The target is the bacterial small ribosomal subunit protein bS6.

Target sequence: MALFEHVLLLKQDLSSTDLSSELKNHEDTLKELHGNVVYKESWGLRNLAYPIKENKKAFYEFMNIEMPQENISQLNSKLNLNENVIRYLSIKVKSFGETPTLMNREKE

Starting antibody Fv, numbered sequentially along each chain: VH: QVQLVQSGAEVKKPGASVKVSCKASGYTEGFNLINWVRQAPGQGLEWIGVILTALEEPWLDQKFKDRVTITVDKSTSTAYMELSSLRSEDTAVYYCARQRVQHYYFPYWGQGTLVTVSS VL: EIVLTQSPATLSLSPGERATLSCRASESVPPPPNGAFNWFQQKPGQPPKLLIHAASKLASGVPSRFSGSGSGTDFTLTISSLEPEDFAVYFCQQLQPTTSTFGGGTKVEIK

Co-folded model of the target and the binder:
Amino acid sequence: MALFEHVLLLKQDLSSTDLSSELKNHEDTLKELHGNVVYKESWGLRNLAYPIKENKKAFYEFMNIEMPQENISQLNSKLNLNENVIRYLSIKVKSFGETPTLMNREKE
Amino acid sequence: QVQLVQSGAEVKKPGASVKVSCKASGYTEGFNLINWVRQAPGQGLEWIGVILTALEEPWLDQKFKDRVTITVDKSTSTAYMELSSLRSEDTAVYYCARQRVQHYYFPYWGQGTLVTVSS
Amino acid sequence: EIVLTQSPATLSLSPGERATLSCRASESVPPPPNGAFNWFQQKPGQPPKLLIHAASKLASGVPSRFSGSGSGTDFTLTISSLEPEDFAVYFCQQLQPTTSTFGGGTKVEIK
């Protein structure tokens, strides 16, 4: 099991229901790949420095995840096929940092 | 050990632009922010803006929004701050400072870059 | 924007004396996780060095003679017994997710 700090950027026009469904589907995908979500927080709808797939804003979703490192390529393949995910990044860490992060928007 | 190394001092004329670099080296974990702060001679510190480096997403103080561009080159681990339409009051030492998104403080600072704007 | 006012502007003391530095905010500074209040030391020709974060927590490697206190709008940095290396300028900072401001500084100089 490896630890990752993980961010999804999702299309700006998703409803709150669609956003919740996408996050649920993502958690289910991680379980299928023998991982899980340890912590999640929303960073909110934010302006992008440049448009991505015609979006000027994106929903930023931050997660602490654990999964077998060899399964990252399969996760990325599924994310690349998801039309609602416009960008993603995973950074391997030795230990999770403190939460919430300073980017957290759920408390507002 | 995190180290931030900034580009050398610059002398500019009013109306010109300057681009200061901040190269990061050493171990850093997770999602990081690079802040830019300046200090005019004999004055206090003034926050300019910040960039979330892995996602290339900047935020700027409104005072600087029209004149500052903050970018990063992820392949070289180098952040940049460009200030345009320089005035004599932009004469200052410009610092970069690194923080992790979980930290509410700036533990690592560059050595500073003196920018002098004179006729 | 939260304006930080430091006092006094200059503090003239001898080694071994106690230094008390004040920083007042124009609005209440949110505590973690919504914001933070920090203290920095700066010597000539050097970048600022973090001393205190979250109002009262010592940064790594900072001697225990440094302490911070306060909340809301009133914050204090105390140096219990000044050492020769403590004669420097001290800045307070408030930090929020995408903005920050600093105080004007207090110079601690040798008498």
């Amino acid at each position: 099991m490896a630890l990752f700090e993980h961010v999804l950027l999702l299309k700006q026009d998703l409803s709150s229901t669609d956003l919740s469904s996408e996050l649920k589907n993502h958690e289910d995908t991680l379980k299928e790949l023998h991982g899980n979500v340890v912590y999640k927080e929303s960073w909110g709808l934010r302006n992008l420095a440049y448009p991505i797939k015609e979006n000027k804003k994106a929903f930023y979703e931050f997660m602490n995840i654990e999964m077998p490192q060899e399964n990252i390529s399969q996760l990325n393949s599924k994310l690349n096929l998801n039309e609602n995910v416009i960008r993603y990044l995973s950074i391997k860490v030795k230990s999770f940092g403190e939460t919430p992060t300073l980017m957290n928007r759920e408390k507002e | 050990q995190v180290q931030l190394v900034q580009s050398g001092a610059e002398v500019k004329k009013p109306g010109a632009s300057v681009k200061v670099s901040c190269k990061a080296s050493g171990y850093t974990e997770g999602f990081n922010l690079i802040n830019w702060v300046r200090q005019a001679p004999g004055q206090g510190l003034e926050w300019i803006g910040v960039i979330l480096t892995a996602l290339e997403e900047p935020w700027l103080d409104q005072k600087f929004k029209d004149r500052v561009t903050i970018t990063v080159d992820k392949s070289t681990s180098t952040a940049y701050m460009e200030l345009s339409s320089l005035r004599s009051e932009d004469t200052a030492v410009y610092y970069c400072a690194r923080q992790r998104v979980q930290h509410y403080y700036f533990p690592y600072w560059g050595q500073g870059t003196l920018v002098t704007v004179s006729s | 924007e939260i304006v930080l006012t430091q006092s006094p502007a200059t503090l003239s003391l001898s080694p071994g004396e106690r230094a008390t530095l004040s920083c007042r905010a124009s609005e209440s500074v949110p505590p973690p996780p919504n914001g933070a209040f920090n203290w920095f030391q700066q010597k000539p020709g050097q970048p600022p060095k973090l001393l205190i974060h979250a109002a009262s927590k010592l940064a790594s490697g900072v001697p225990s003679r440094f302490s911070g206190s306060g909340s809301g709008t009133d914050f204090t940095l105390t140096i219990s017994s000044l050492e020769p290396e403590d004669f420097a300028v001290y800045f307070c900072q408030q930090l929020q997710p995408t903005t920050s401001t600093f105080g004007g500084g207090t110079k601690v100089e040798i008498k």

All structures and binding effects described here are computed, and none has been measured.

## Trial 1: Heavy-chain 100 and light-chain 34

Swapping R to G at heavy-chain position 100 and N to D at light-chain position 34 sharply decreases predicted affinity. R100, in CDR-H3, forms a salt bridge with the target's E5, which glycine cannot replace. N34, in CDR-L1, only grazes target K107, and aspartate finds no steady partner. The lost salt bridge is the likelier cause, though the two swaps are not tested separately.

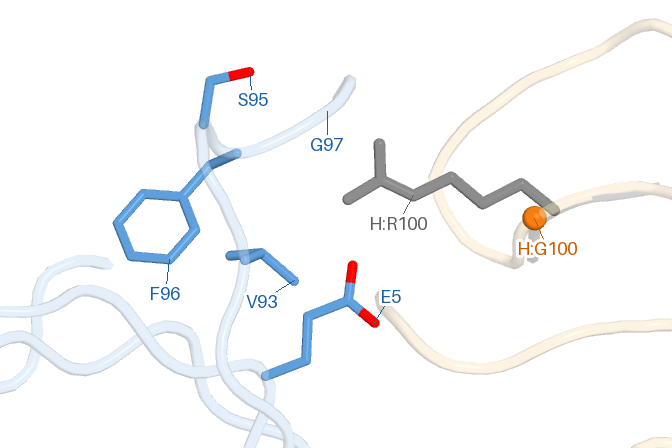
R to G at heavy-chain position 100 near target E5 and S95, with the old side chain gray, the new one orange and target residues blue. Throughout, dashed lines are the polar contacts of just the one model drawn; the description keeps to bonds found in a majority of the models.

## Trial 2: Heavy-chain 102

With Q to R at heavy-chain position 102, the design is predicted to bind much more weakly. The glutamine hydrogen-bonds to target E5 and rests against G97, E98 and T101. Arginine might seem a natural partner for those glutamates, but it engages neither, touching G97 and bonding to the backbone of target S95. Heavy-chain E29 loses its own bond to that backbone, so the longer side chain may be displacing a useful contact.

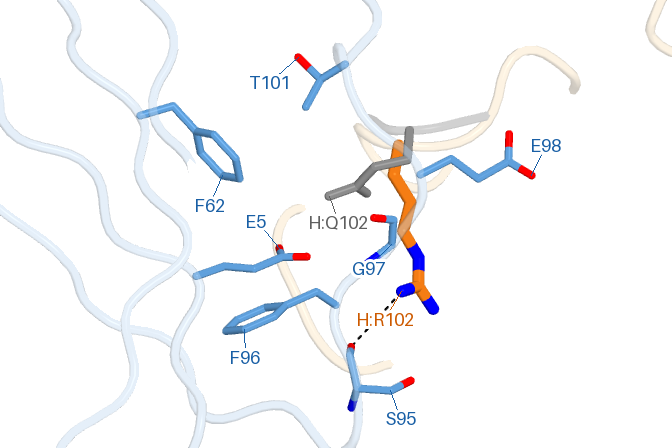
Q to R at heavy-chain position 102, with target E5, S95, G97, E98 and T101.

## Trial 3: Heavy-chain 103

H to R at heavy-chain position 103 is expected to enhance affinity. Neither side chain makes much contact: histidine brushes target L102, and arginine brushes target G97 and E98. Nearby, heavy-chain R100 gains a hydrogen bond to the backbone of target S95, while heavy-chain V101 loses its backbone bond to target L102. The benefit may come from CDR-H3 resettling, or from added positive charge near E98. This design becomes the parent sequence.

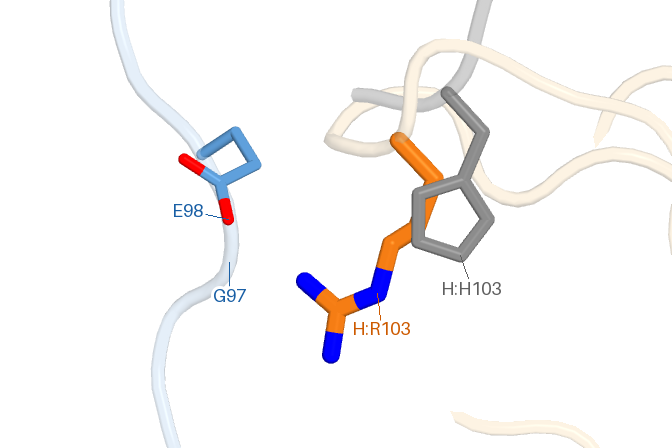
H to R at heavy-chain position 103, beside target G97 and E98.

## Trial 4: Heavy-chain 102 and 104

Two heavy-chain swaps, Q to L at position 102 and Y to W at position 104, together come out ahead in the prediction. In the parent sequence, Q102 touches target F62, bonds to N64 and joins Y104 in holding the target's loop from G97 onward. After the swaps the antibody shifts, with leucine against target Y39 and E41 and tryptophan against E41.

Heavy-chain L33 also gains contact with target W43, and heavy-chain F31 and L52 with target F62. Greasier side chains plausibly suit this aromatic face of the target's strands, although neither swap can take the credit alone. Both carry forward.

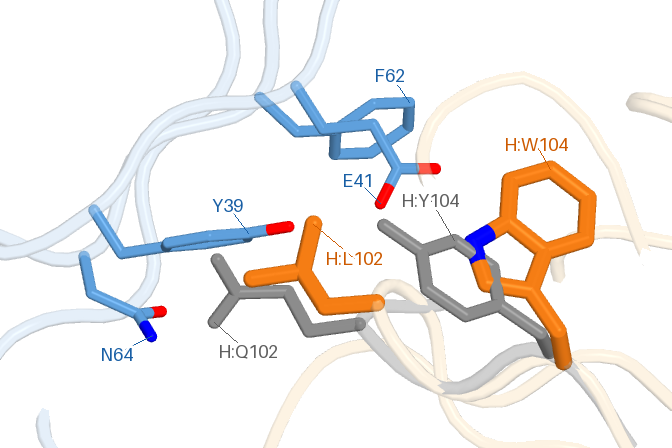
Q to L at heavy-chain position 102 and Y to W at 104, with the old binder laid onto the new pose near target Y39, E41, F62 and N64.

## Trial 5: Heavy-chain 102

After L to P at heavy-chain position 102, the antibody is far less likely to bind, by the model. Leucine lies against target Y39 and E41, whereas the proline variant cannot be placed reliably on the target. Proline has less reach and restricts the backbone, and either property could upset CDR-H3.

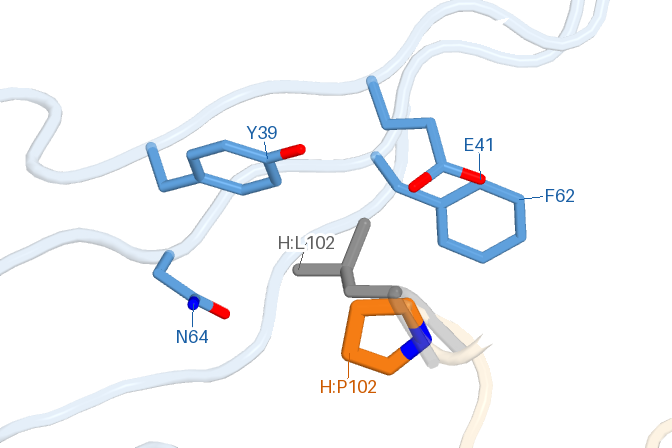
L to P at heavy-chain position 102, with the variant laid onto the earlier pose near target Y39, E41 and F62.

## Trial 6: Heavy-chain 52 and 102

Predicted affinity decreases steeply with L to F at heavy-chain position 52 and L to I at heavy-chain position 102. L52, in CDR-H2, normally meets target F62, and heavy-chain L102 meets target Y39 and E41. The variant has no dependable pose. Both swaps stay hydrophobic, which suggests a problem of shape, from the bulkier ring, isoleucine's branching near the backbone, or both.

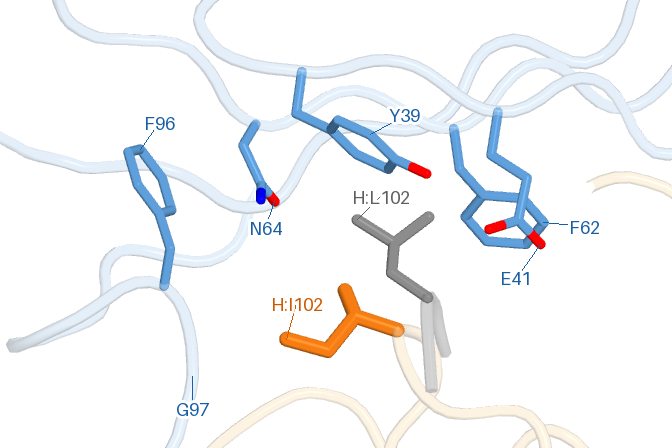
L to I at heavy-chain position 102, with the variant laid onto the earlier pose near target Y39, E41 and F62.

## Trial 7: Heavy-chain 30

G to Y at heavy-chain position 30 falls far behind in the prediction. This CDR-H1 glycine sits lightly against target E5, I91 and V93, and tyrosine, for all its size, only skims I91. The pose shifts, and neighboring heavy-chain E29 loses its contact with target V93 and its bond to the K94 backbone. The loop may need glycine's small size or flexibility to lie close.

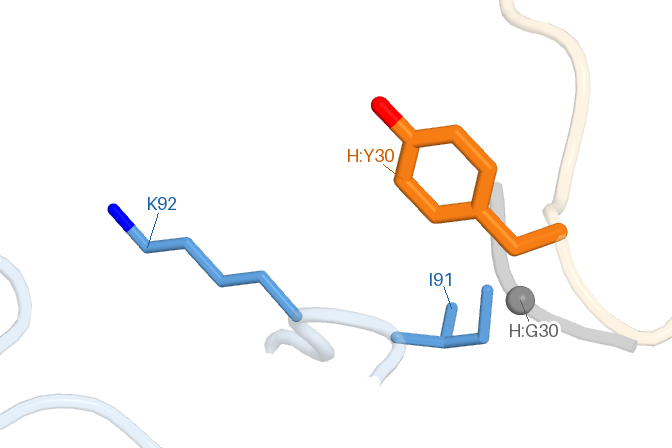
G to Y at heavy-chain position 30, with the old binder laid onto the new pose near target I91 and K92.

## Trial 8: Heavy-chain 54

A to T at heavy-chain position 54 is expected to reduce affinity substantially. Both residues make only glancing contact with target L89 and I91. The difference appears next door in CDR-H2, where heavy-chain L55 loses its backbone hydrogen bond to target R87 and its packing against L89. Threonine branches close to the backbone and may nudge the loop out of place.

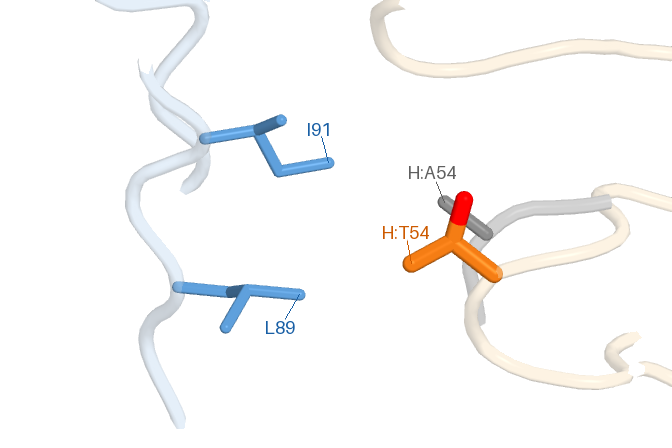
A to T at heavy-chain position 54, beside target L89 and I91.

## Trial 9: Heavy-chain 54

A to N at heavy-chain position 54 leaves predicted affinity about the same. Asparagine settles against target I91 more fully than alanine does, and heavy-chain L55 keeps its contacts, though heavy-chain W59 loses touch with target W43. A somewhat larger, polar residue can therefore fit, which points to shape as threonine's likely problem. The parent sequence keeps alanine.

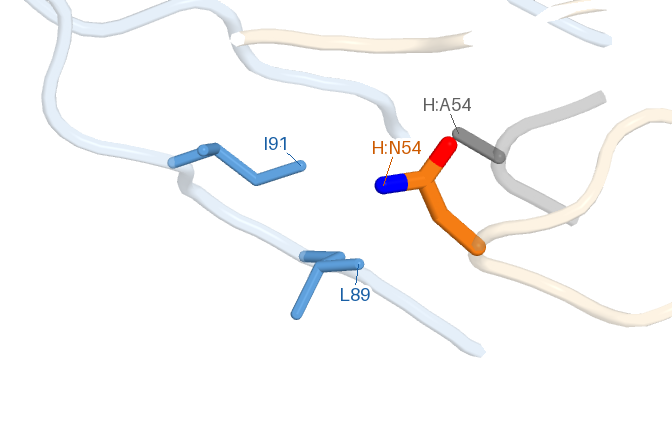
A to N at heavy-chain position 54, beside target L89 and I91.

## Trial 10: Light-chain 33

With P to S at light-chain position 33, the design is predicted to bind more tightly. Proline and serine both sit at the edge of contact with target Y39 and E41, so direct interactions do not explain the gain. Heavy-chain L102 does pick up contact with target F62, perhaps because a less rigid CDR-L1 lets the neighboring loop settle. Serine joins the parent sequence.

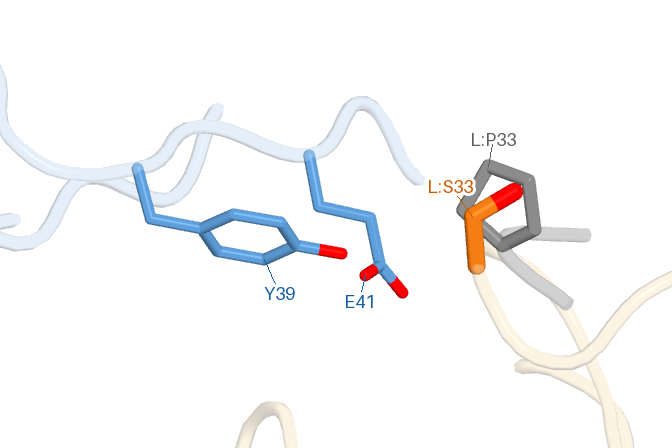
P to S at light-chain position 33, near target Y39 and E41.

## Trial 11: Heavy-chain 57

E to D at heavy-chain position 57 brings a large decrease in predicted affinity. This CDR-H2 glutamate touches target L48, hydrogen-bonds to the A49 backbone and forms a salt bridge with R87. Aspartate, one carbon shorter, trades all of that for target Y60. The antibody shifts, and heavy-chain L33, L52 and W59 lose packing on target W43 and F62. Reach appears to matter here even when charge is preserved.

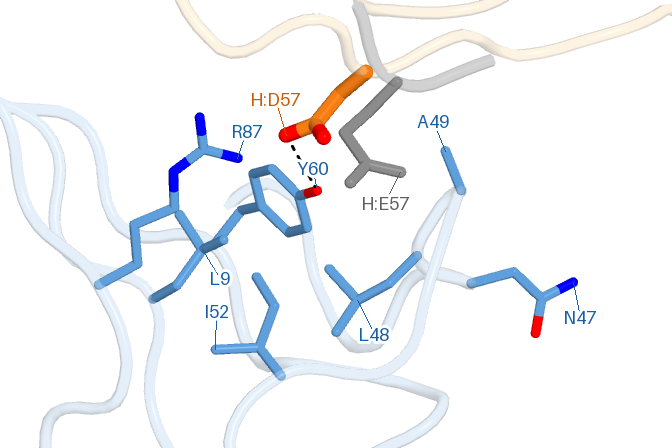
E to D at heavy-chain position 57, among target L48, A49, Y60 and R87.

## Trial 12: Heavy-chain 54 and light-chain 60

Combining A to V at heavy-chain position 54 with S to T at light-chain position 60 makes the design much less likely to bind, by the model. Valine packs against target L89 and I91 more than alanine does, but the pose moves and heavy-chain L55 again loses its bond to target R87. In CDR-L2, serine's contacts with target T101 and L102 vanish with threonine. Valine shares the branched shape tried at position 54 in trial 8, but either swap could be responsible.

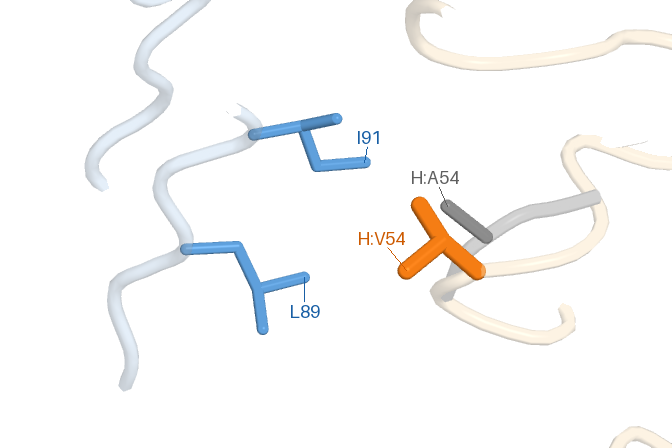
A to V at heavy-chain position 54, beside target L89 and I91.

## Trial 13: Heavy-chain 104

The variant with W to N at heavy-chain position 104 is predicted to bind far more weakly. Tryptophan both lies against target E41 and hydrogen-bonds to it. Asparagine bonds to the backbone of target L102 instead, in a shifted pose that gives up packing on target W43 and F62. The large ring probably helps hold the antibody over those aromatic residues.

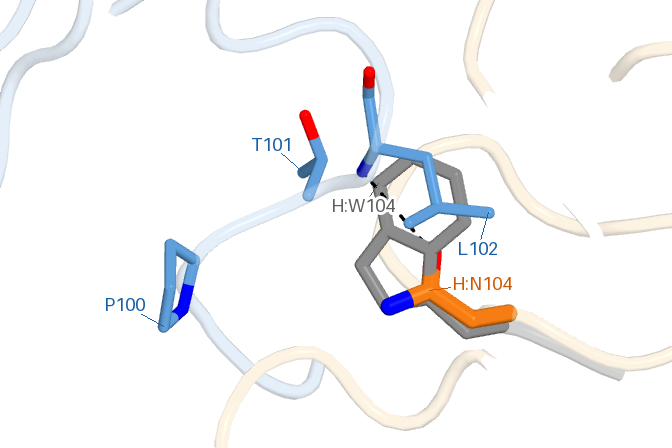
W to N at heavy-chain position 104, with the old binder laid onto the new pose near target P100, T101 and L102.

## Trial 14: Heavy-chain 55

L to T at heavy-chain position 55 comes out far behind in the prediction. Leucine nestles against target R87 and L89 while its backbone bonds to R87. With threonine, no trustworthy pose emerges. A shorter, more polar side chain presumably cannot cover the same hydrophobic patch.

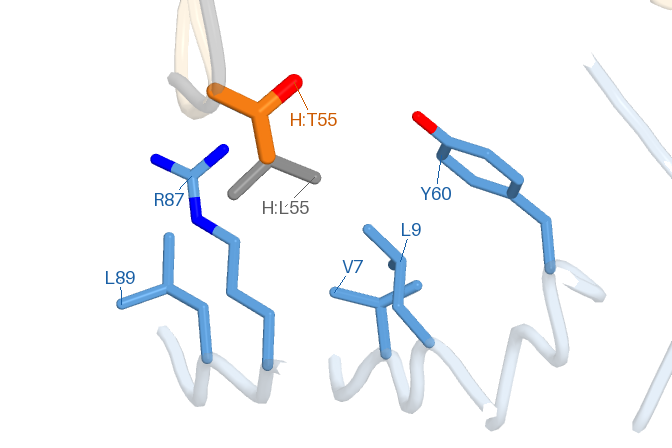
L to T at heavy-chain position 55, with the variant laid onto the earlier pose near target R87 and L89.

## Trial 15: Heavy-chain 108

Predicted affinity is essentially unchanged by Y to F at heavy-chain position 108. Neither residue at this end of CDR-H3 makes lasting contact with the target, so removing the hydroxyl seems to cost little. The parent sequence keeps tyrosine.

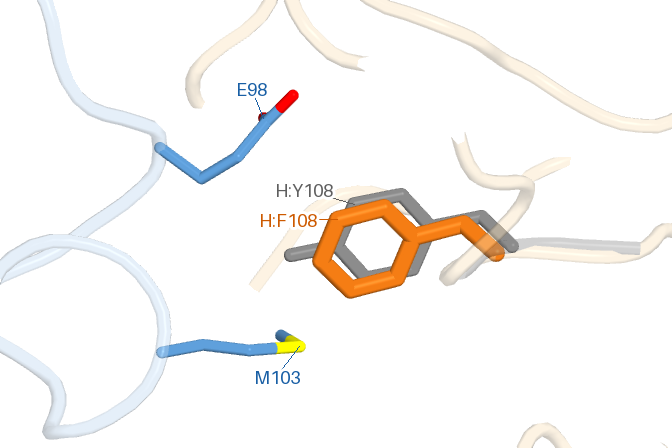
Y to F at heavy-chain position 108, with target E98 and M103.

## What bS6 wants from a binder

The best design is the one from trial 10, carrying heavy-chain L102, R103 and W104 and light-chain S33. It comes out far ahead of the starting antibody in the prediction, with a confidently modelled interface.

Final sequence: VH: QVQLVQSGAEVKKPGASVKVSCKASGYTEGFNLINWVRQAPGQGLEWIGVILTALEEPWLDQKFKDRVTITVDKSTSTAYMELSSLRSEDTAVYYCARQRVLRWYFPYWGQGTLVTVSS VL: EIVLTQSPATLSLSPGERATLSCRASESVPPPSNGAFNWFQQKPGQPPKLLIHAASKLASGVPSRFSGSGSGTDFTLTISSLEPEDFAVYFCQQLQPTTSTFGGGTKVEIK

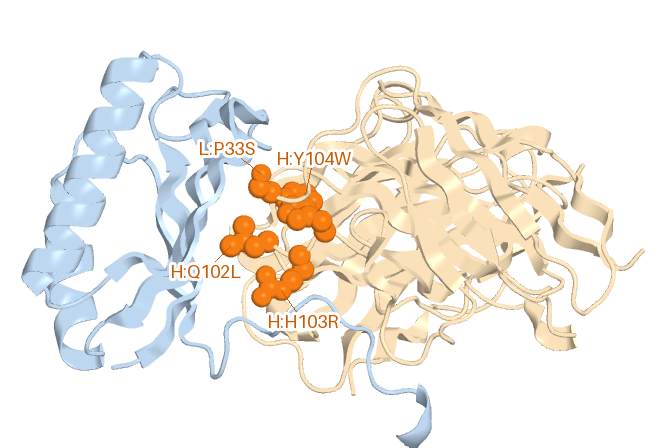
The final complex, with the target pale blue, the binder pale orange and side chains that differ from the start as orange spheres.

The predictions favor hydrophobic coverage of the target's strands. Heavy-chain F31 spans target V7, F62, L89 and I91, while heavy-chain L33, L52, W59 and V101 gather around target W43 and F62. Leucine suits heavy-chain position 55, against target R87 and L89, and position 102, against target Y39, E41 and F62. Heavy-chain position 104 favors a large ring that can also hydrogen-bond to target E41.

Around that core, the predictions favor long charged side chains: heavy-chain R100 paired with target E5, E57 with target R87, and R103 and E29 bonding to the target's backbone from K94 to F96. Small residues suit heavy-chain position 30 and light-chain position 33, and heavy-chain position 54 accepts alanine or asparagine.

In the heavy chain, the model argues against shortening E57, L55 or W104, adding bulk at position 30, placing proline at 102, and branching near the backbone at 54. Arginine at 102 also fares poorly in the earlier pose, so nearby acidic residues alone are no reason to add positive charge.